Engineer: How does an antibody grip a helix that mixes greasy side chains with acidic ones and runs into a polar loop? That is the problem posed by our target, a co-chaperone DjlA N-terminal domain-containing protein from Spirosomataceae.

Target: MLAFYQQLGKVFYGIAHVDGTVRFDEVEKLDTIVKNHWLPLEDTFDEFDTDSAYQIEIVFSWLNENDWDQSSILSDFKDYIKEHPKLFSKANRQLIYDTAEQIAESFHGMNKKEKSYLIELGHLLDD

Starting Fv: VH: EVKLQESGPGLVAPSQSLSITCTVSGFSPTNYTDNWVRQPPGKGLEWLGMIYSSGRISYNSALKSRLSISKDNSKSQVFLKMNSLQTDDTARYYCARYEYDTFFISSHYWGQGTSVTVSS VL: DIELTQSPASLAVSLGQRATISCRASKSLELAYITYLFWYQQKPGQPPKLLIYLASTRASGVPDRFWGSGSGTDFTLNIHPVEEEDAATYYCQHYLNRLRTFGAGTKLEIK

Analyst: It has to cover hydrophobic surface without stranding polar groups. Every structure and binding effect here is computed, not measured. Numbering is sequential along each chain; binder residues carry VH or VL, and all others are the target's. Replacements enter the working design only when predicted to improve it.

Engineer: Round 1 pairs VH T102I with VL Y95A. The threonine, in CDR-H3, touches Lys10 and Trp68; the tyrosine, in CDR-L3, hydrogen-bonds to Asn66 and the Glu65 backbone. Would this variant be preferred over the start?

Analyst: No, neither is predicted to bind better. The isoleucine keeps only Lys10, and the alanine just grazes Glu65. The tyrosine's bonds may be dispensable, unless the two changes offset each other.

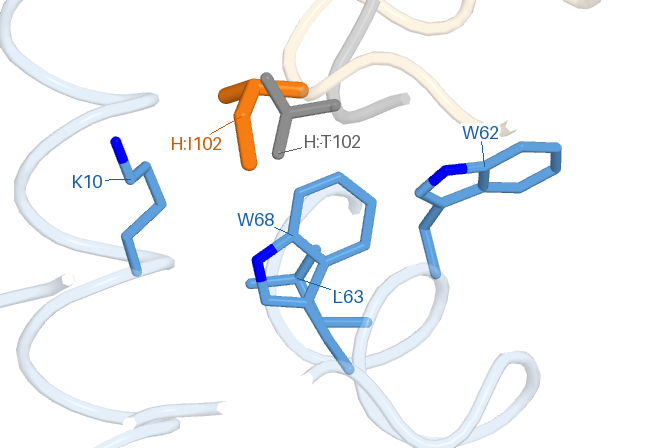
VH T102I with Lys10, Trp62, Leu63 and Trp68; the old side chain is gray, the new one orange and the target's residues blue. These views use one predicted model apiece and draw its polar contacts as dashes; a bond that most other predictions lack is treated as absent in the text.

Engineer: VH Phe104 rests on Ile58 and Trp62, and VL Tyr36, in CDR-L1, on Trp62 and Glu65. Good or bad for binding: VH F104L with VL Y36F?

Analyst: Bad, by prediction. VL Phe36 keeps both neighbors, but VH Leu104 loses Ile58. Despite new contacts elsewhere, the smaller side chain may cover the helix less well, or the missing hydroxyl may matter.

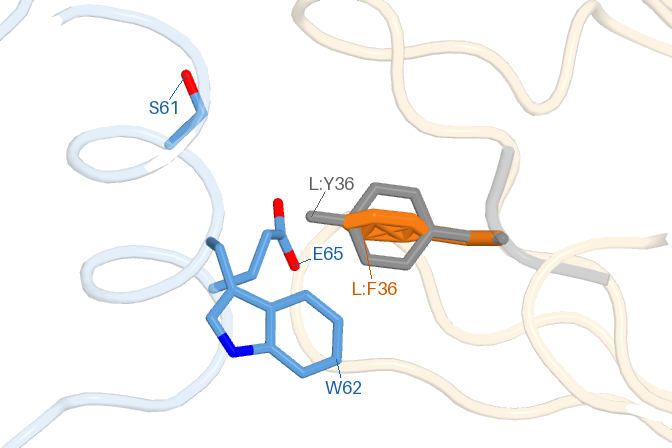
VL Y36F with target Ser61, Trp62 and Glu65.

Engineer: VH Tyr52, in CDR-H2, bonds to the Glu65 backbone and lies against Asn66 and Asp67. The VH Asp101 backbone bonds to Trp62. True or false: VH Y52L with VH D101R would favor binding.

Analyst: False; they are expected to disfavor it. The Trp62 bond survives, but the leucine lacks the Glu65 bond, and VH Phe104 leaves Ile58 and Trp62. A shifted CDR-H3 could explain the decline.

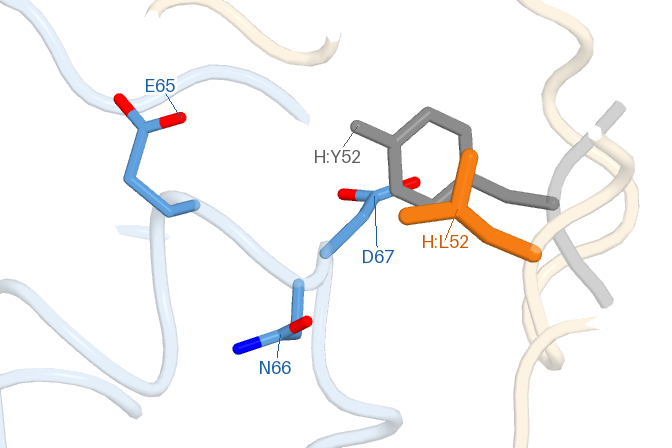
VH Y52L with target Glu65, Asn66 and Asp67.

Engineer: Round 4 replaces the same tyrosine and aspartate, with their bonds to Glu65 and Trp62. Gain, loss or no change from VH Y52H plus VH D101E?

Analyst: A large predicted loss. No reliable bound arrangement emerges, so contacts cannot explain it.

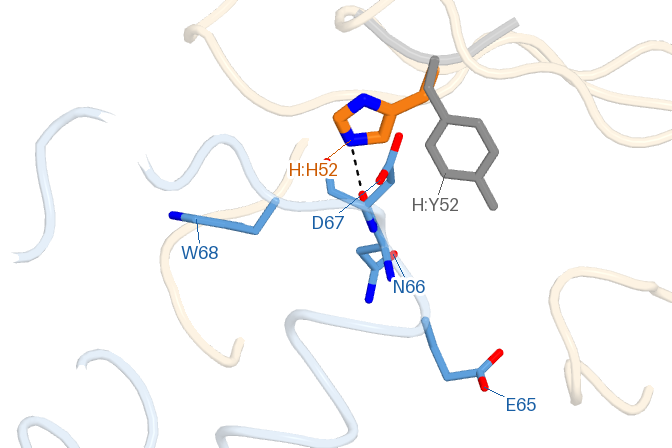
VH Y52H with target Glu65, Asn66, Asp67 and Trp68.

Engineer: VH Tyr100, in CDR-H3, sits against Trp62 and Asn66, while VL Tyr95 bonds to Glu65 and Asn66. Would VH Y100V with VL Y95D disrupt binding?

Analyst: No, modelled binding improves, and this becomes the working design. The valine keeps both neighbors and adds Trp68. The aspartate hardly reaches Glu65, and hydrogen bonds from VH Tyr52 and VL Asn97 to Glu65 disappear, as does one from VL Arg98 to Asn64. A compact, branched side chain may fit the tryptophans better, though neither replacement is tested alone.

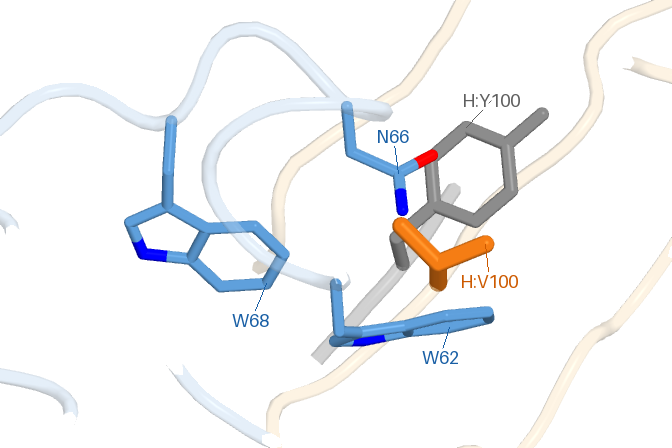
VH Y100V with target Trp62, Asn66 and Trp68.

Engineer: VH Asn31, in CDR-H1, now bonds to the Asn66 backbone and touches Trp68. VL Leu54, in CDR-L2, meets Trp62. Is it correct that VH N31Y with VL L54A outperforms the working design?

Analyst: Incorrect; it is predicted to underperform badly, and its placement is uncertain. Tyrosine might crowd the target loop, or alanine uncover Trp62, but that is conjecture.

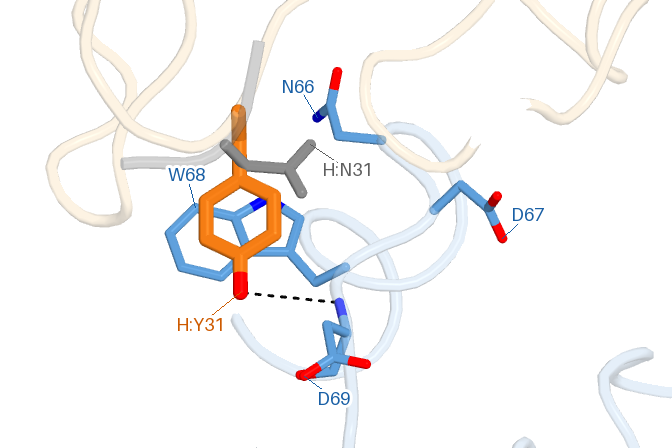
VH N31Y with target Asn66, Asp67, Trp68 and Asp69.

Engineer: VH Arg56, in CDR-H2, forms a salt bridge with Asp67 and bonds to the Gly20 backbone. VL Leu31, in CDR-L1, leans on Glu65. Would VH R56L with VL L31H be preferred?

Analyst: No, the working design is expected to bind far better. VH Leu56 still touches Asp67 but can make neither polar interaction, and the histidine only brushes Ser61. Losing the charge pair probably contributes.

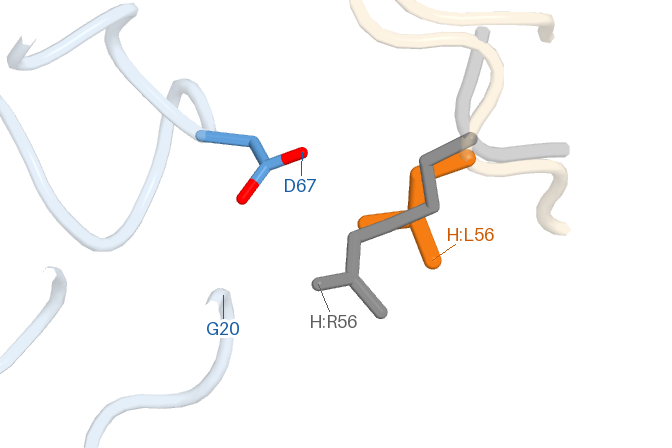
VH R56L with target Gly20 and Asp67.

Engineer: VH Val100 contacts Trp62, Asn66 and Trp68, and VL Leu31 contacts Glu65. Good or bad: VH V100L with VL L31Y?

Analyst: Bad for predicted binding. VH Leu100 loses both tryptophans, VH Phe104 comes off the helix, and the tyrosine merely skims Val27 and Ser61. Shape, beyond hydrophobicity, may matter at VH position 100.

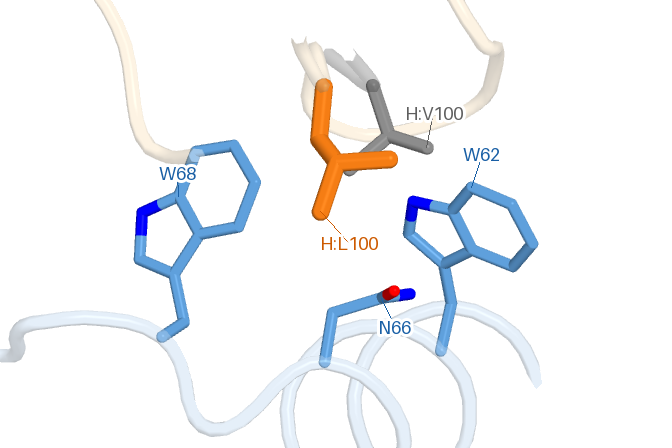
VH V100L with target Trp62, Asn66 and Trp68.

Engineer: Beside VL Leu31 and its Glu65 contact, VL Ala32 lightly touches Glu57, Ile58 and Ser61. True or false: VL L31N with VL A32R would favor binding.

Analyst: False; computed binding weakens, although the asparagine bonds to Ser61 and the arginine forms a salt bridge with target Asp31. These gains may not repay the cost of shedding water and losing the leucine's packing.

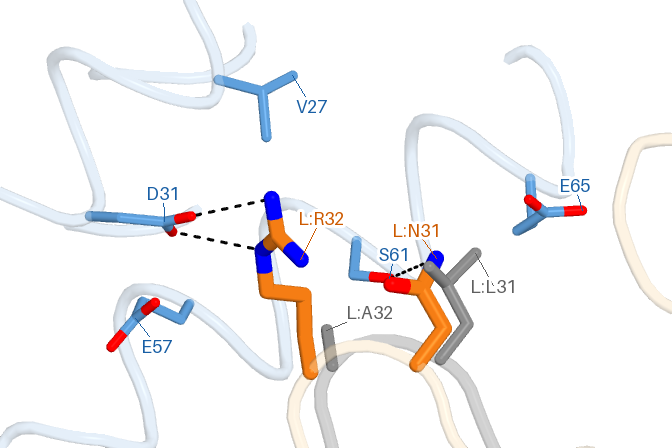
VL A32R and VL L31N with target Val27, Asp31, Glu57, Ser61 and Glu65.

Engineer: VH Asn31 engages Asn66 and Trp68, and VH Asp101 has its backbone bond to Trp62. Gain, loss or no change from VH N31S with VH D101P?

Analyst: A large loss is predicted. Serine preserves the asparagine's contacts, but proline loses the Trp62 bond, and VH Thr102 leaves Lys10 and Trp68. Proline's rigid ring plausibly distorts CDR-H3.

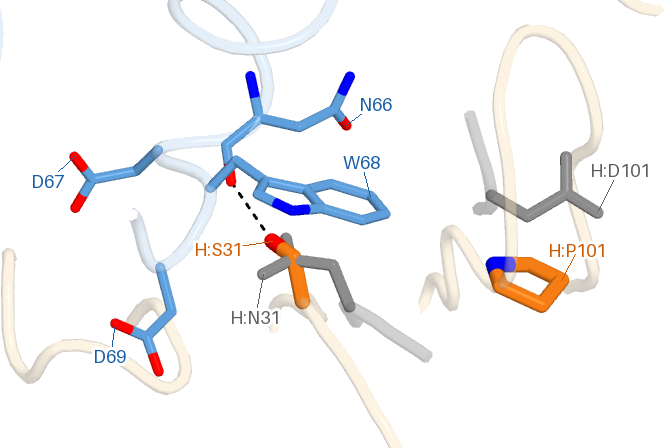
VH N31S and VH D101P with target Asn66, Asp67, Trp68 and Asp69.

Engineer: VL Tyr36 lies against Trp62 and Glu65, and VL Arg98, in CDR-L3, bonds to the Asn64 backbone. Would VL Y36N with VL R98L disrupt binding?

Analyst: Yes, severely, in the prediction. There is no dependable complex to inspect, though removing an aromatic ring and a hydrogen-bond donor together could loosen the hold on the helix.

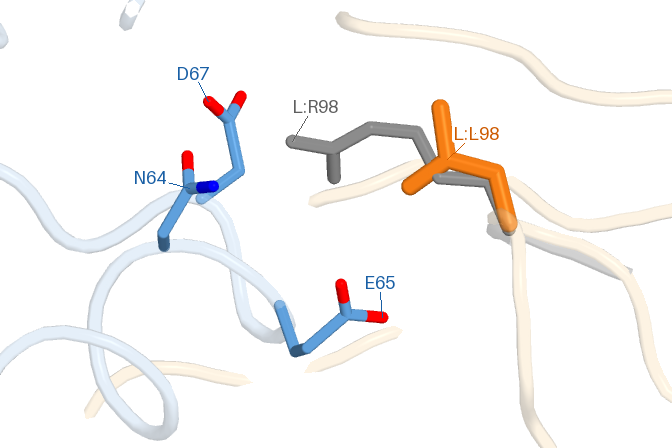
VL R98L, superimposed on the earlier design's pose, with target Asn64, Glu65 and Asp67.

Engineer: VH Arg56 holds Gly20 and Asp67, while VH Phe104 spans Ile58 and Trp62. Is it correct that VH R56K with VH F104W outperforms the working design?

Analyst: Incorrect; it is expected to underperform. Lysine reproduces the arginine's contacts, whereas the new tryptophan keeps Ile58 and loses Trp62. The larger ring may fit poorly, though lysine could share the blame.

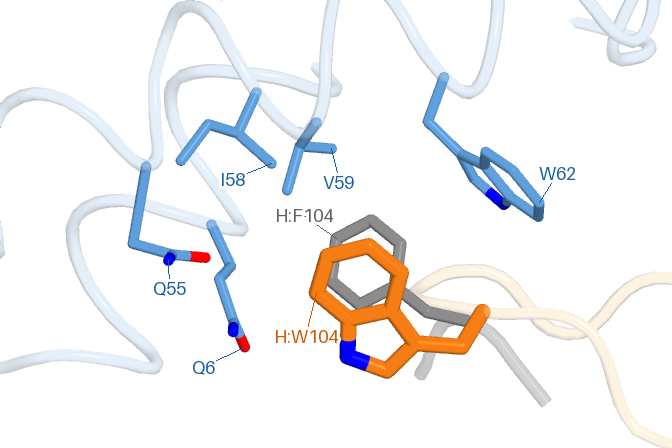
VH F104W with target Gln6, Gln55, Ile58, Val59 and Trp62.

Engineer: VH Asn31 and VL Arg98 bond to the target backbone at Asn66 and Asn64, respectively. Would VH N31K with VL R98S be preferred?

Analyst: No, the predictions strongly favor the working design. The variant cannot be placed with confidence, so the loss of those bonds is only a possible cause.

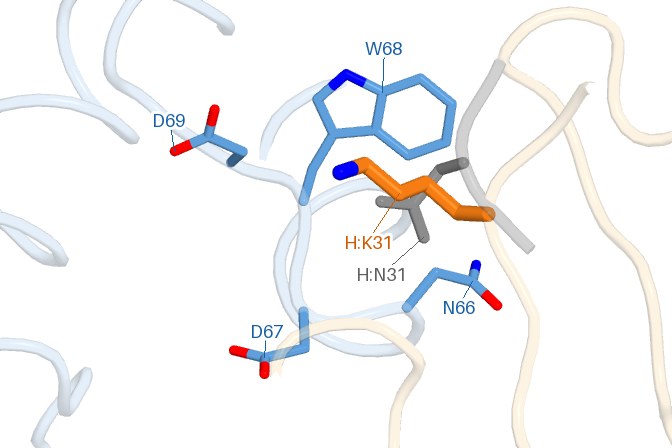
VH N31K with target Asn66, Asp67, Trp68 and Asp69.

Engineer: VH Tyr52 covers Asn66 and Asp67, and VL Leu31 touches Glu65. Good or bad: VH Y52N with VL L31M?

Analyst: Very bad, as modelled. Methionine keeps Glu65 and asparagine gains hydrogen bonds to Asp67, but VH Ser54 loses its own bond there, VH Thr102 leaves Trp68, and VH Phe104 leaves Ile58. The tyrosine ring may help seat the surrounding loops.

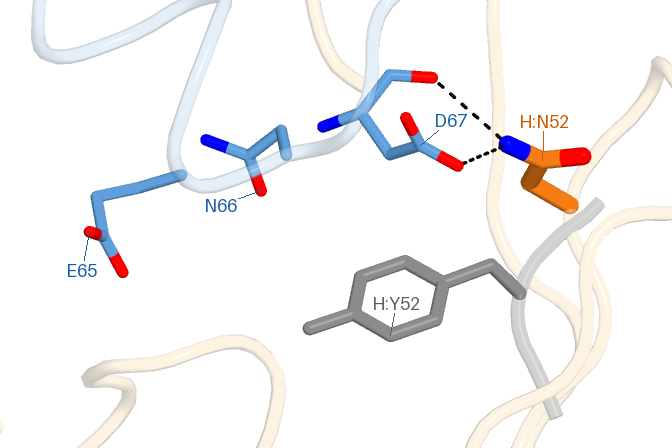
VH Y52N with target Glu65, Asn66 and Asp67.

Engineer: VH Ser54, in CDR-H2, bonds to Asp67, and the VH Asp101 backbone to Trp62. True or false: VH S54G with VH D101R would favor binding.

Analyst: False; predicted binding declines. Arginine keeps the backbone bond, but glycine makes no lasting contact, and VH Thr102 loses Lys10. The missing hydroxyl or the reversed charge could be responsible.

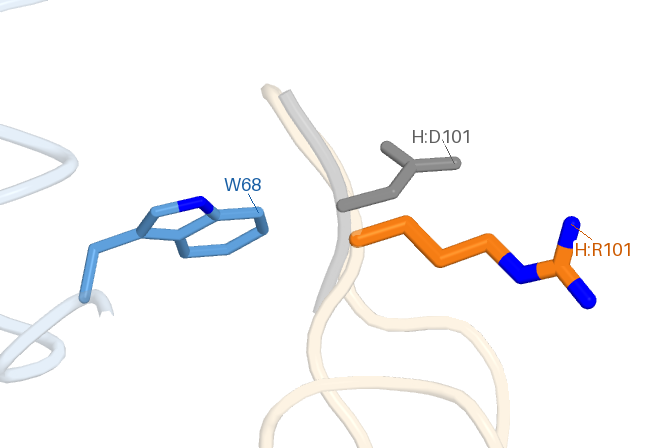
VH D101R with target Trp68.

Engineer: VH Thr102 touches Lys10 and Trp68, while VH His108, also in CDR-H3, has no consistent target contact. Gain, loss or no change from VH T102I with VH H108D?

Analyst: A predicted gain, and both join the working design. Isoleucine meets Leu2, Leu63 and Trp68, and VH Phe103 reaches Met1 and Leu2, suggesting a broader hydrophobic patch. Yet the round 1 variant had this isoleucine without improving, so the round 5 replacements or the aspartate, which stays off the target, may help position the loop.

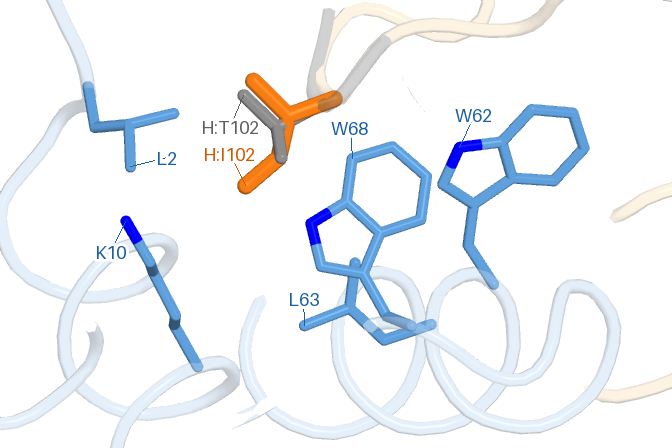
VH T102I with target Leu2, Lys10, Trp62, Leu63 and Trp68.

Engineer: VH Asn31 still engages Asn66 and Trp68, and VL Tyr33, in CDR-L1, rests on Tyr54 and Ile58. Would VH N31H with VL Y33R disrupt binding?

Analyst: Yes, expected binding weakens. Arginine keeps the tyrosine's neighbors, while histidine keeps Trp68 but bonds to the Asp69 backbone instead of Asn66. VH Val100 loses Trp68, and VH Ile102 and VH Phe103 lose Leu2, so the hydrophobic patch probably suffers.

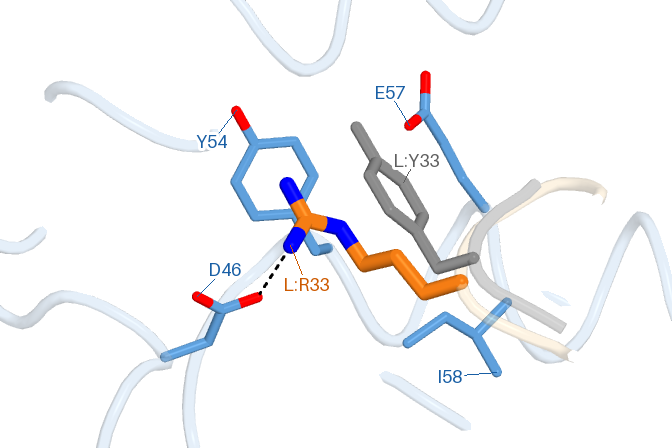
VL Y33R with target Asp46, Tyr54, Glu57 and Ile58.

Engineer: Which design comes out best overall?

Analyst: The one from round 16, carrying VH Y100V, VH T102I, VH H108D and VL Y95D. It is predicted to bind far better than the start, with a confidently modelled interface.

Final Fv: VH: EVKLQESGPGLVAPSQSLSITCTVSGFSPTNYTDNWVRQPPGKGLEWLGMIYSSGRISYNSALKSRLSISKDNSKSQVFLKMNSLQTDDTARYYCARYEVDIFFISSDYWGQGTSVTVSS VL: DIELTQSPASLAVSLGQRATISCRASKSLELAYITYLFWYQQKPGQPPKLLIYLASTRASGVPDRFWGSGSGTDFTLNIHPVEEEDAATYYCQHDLNRLRTFGAGTKLEIK

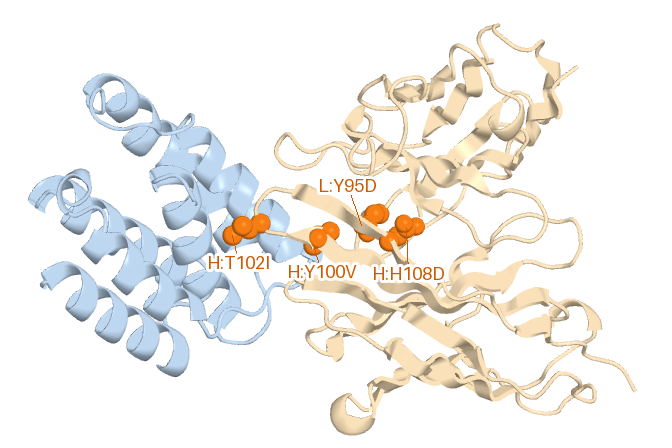
The final complex, with the target pale blue, the binder pale orange and side chains that differ from the start as orange spheres.

Engineer: So what does this target want from a binder?

Analyst: The predictions favor closely fitted hydrophobic cover around Ile58, Trp62 and Trp68, extending to Met1 and Leu2. CDR-H3 supplies it through branched VH Val100 and VH Ile102 and aromatic VH Phe103 and VH Phe104. VL Leu31, VL Tyr33, VL Ile34, VL Tyr36 and VL Leu54 line the helix with aliphatic and aromatic surface.

They also favor keeping the partners of Asp67: a positive charge at VH Arg56, a hydroxyl at VH Ser54 and a ring at VH Tyr52. VH Asn31 and VL Arg98 supply hydrogen bonds to the target backbone, and the VH Asp101 backbone holds Trp62.

Because replacements come in pairs, the warnings are tentative. The predictions discourage side chains larger than valine at VH position 100, resizing VH Phe104, replacing VH Asn31 or VH Asp101, and trading established packing for extra hydrogen bonds or salt bridges.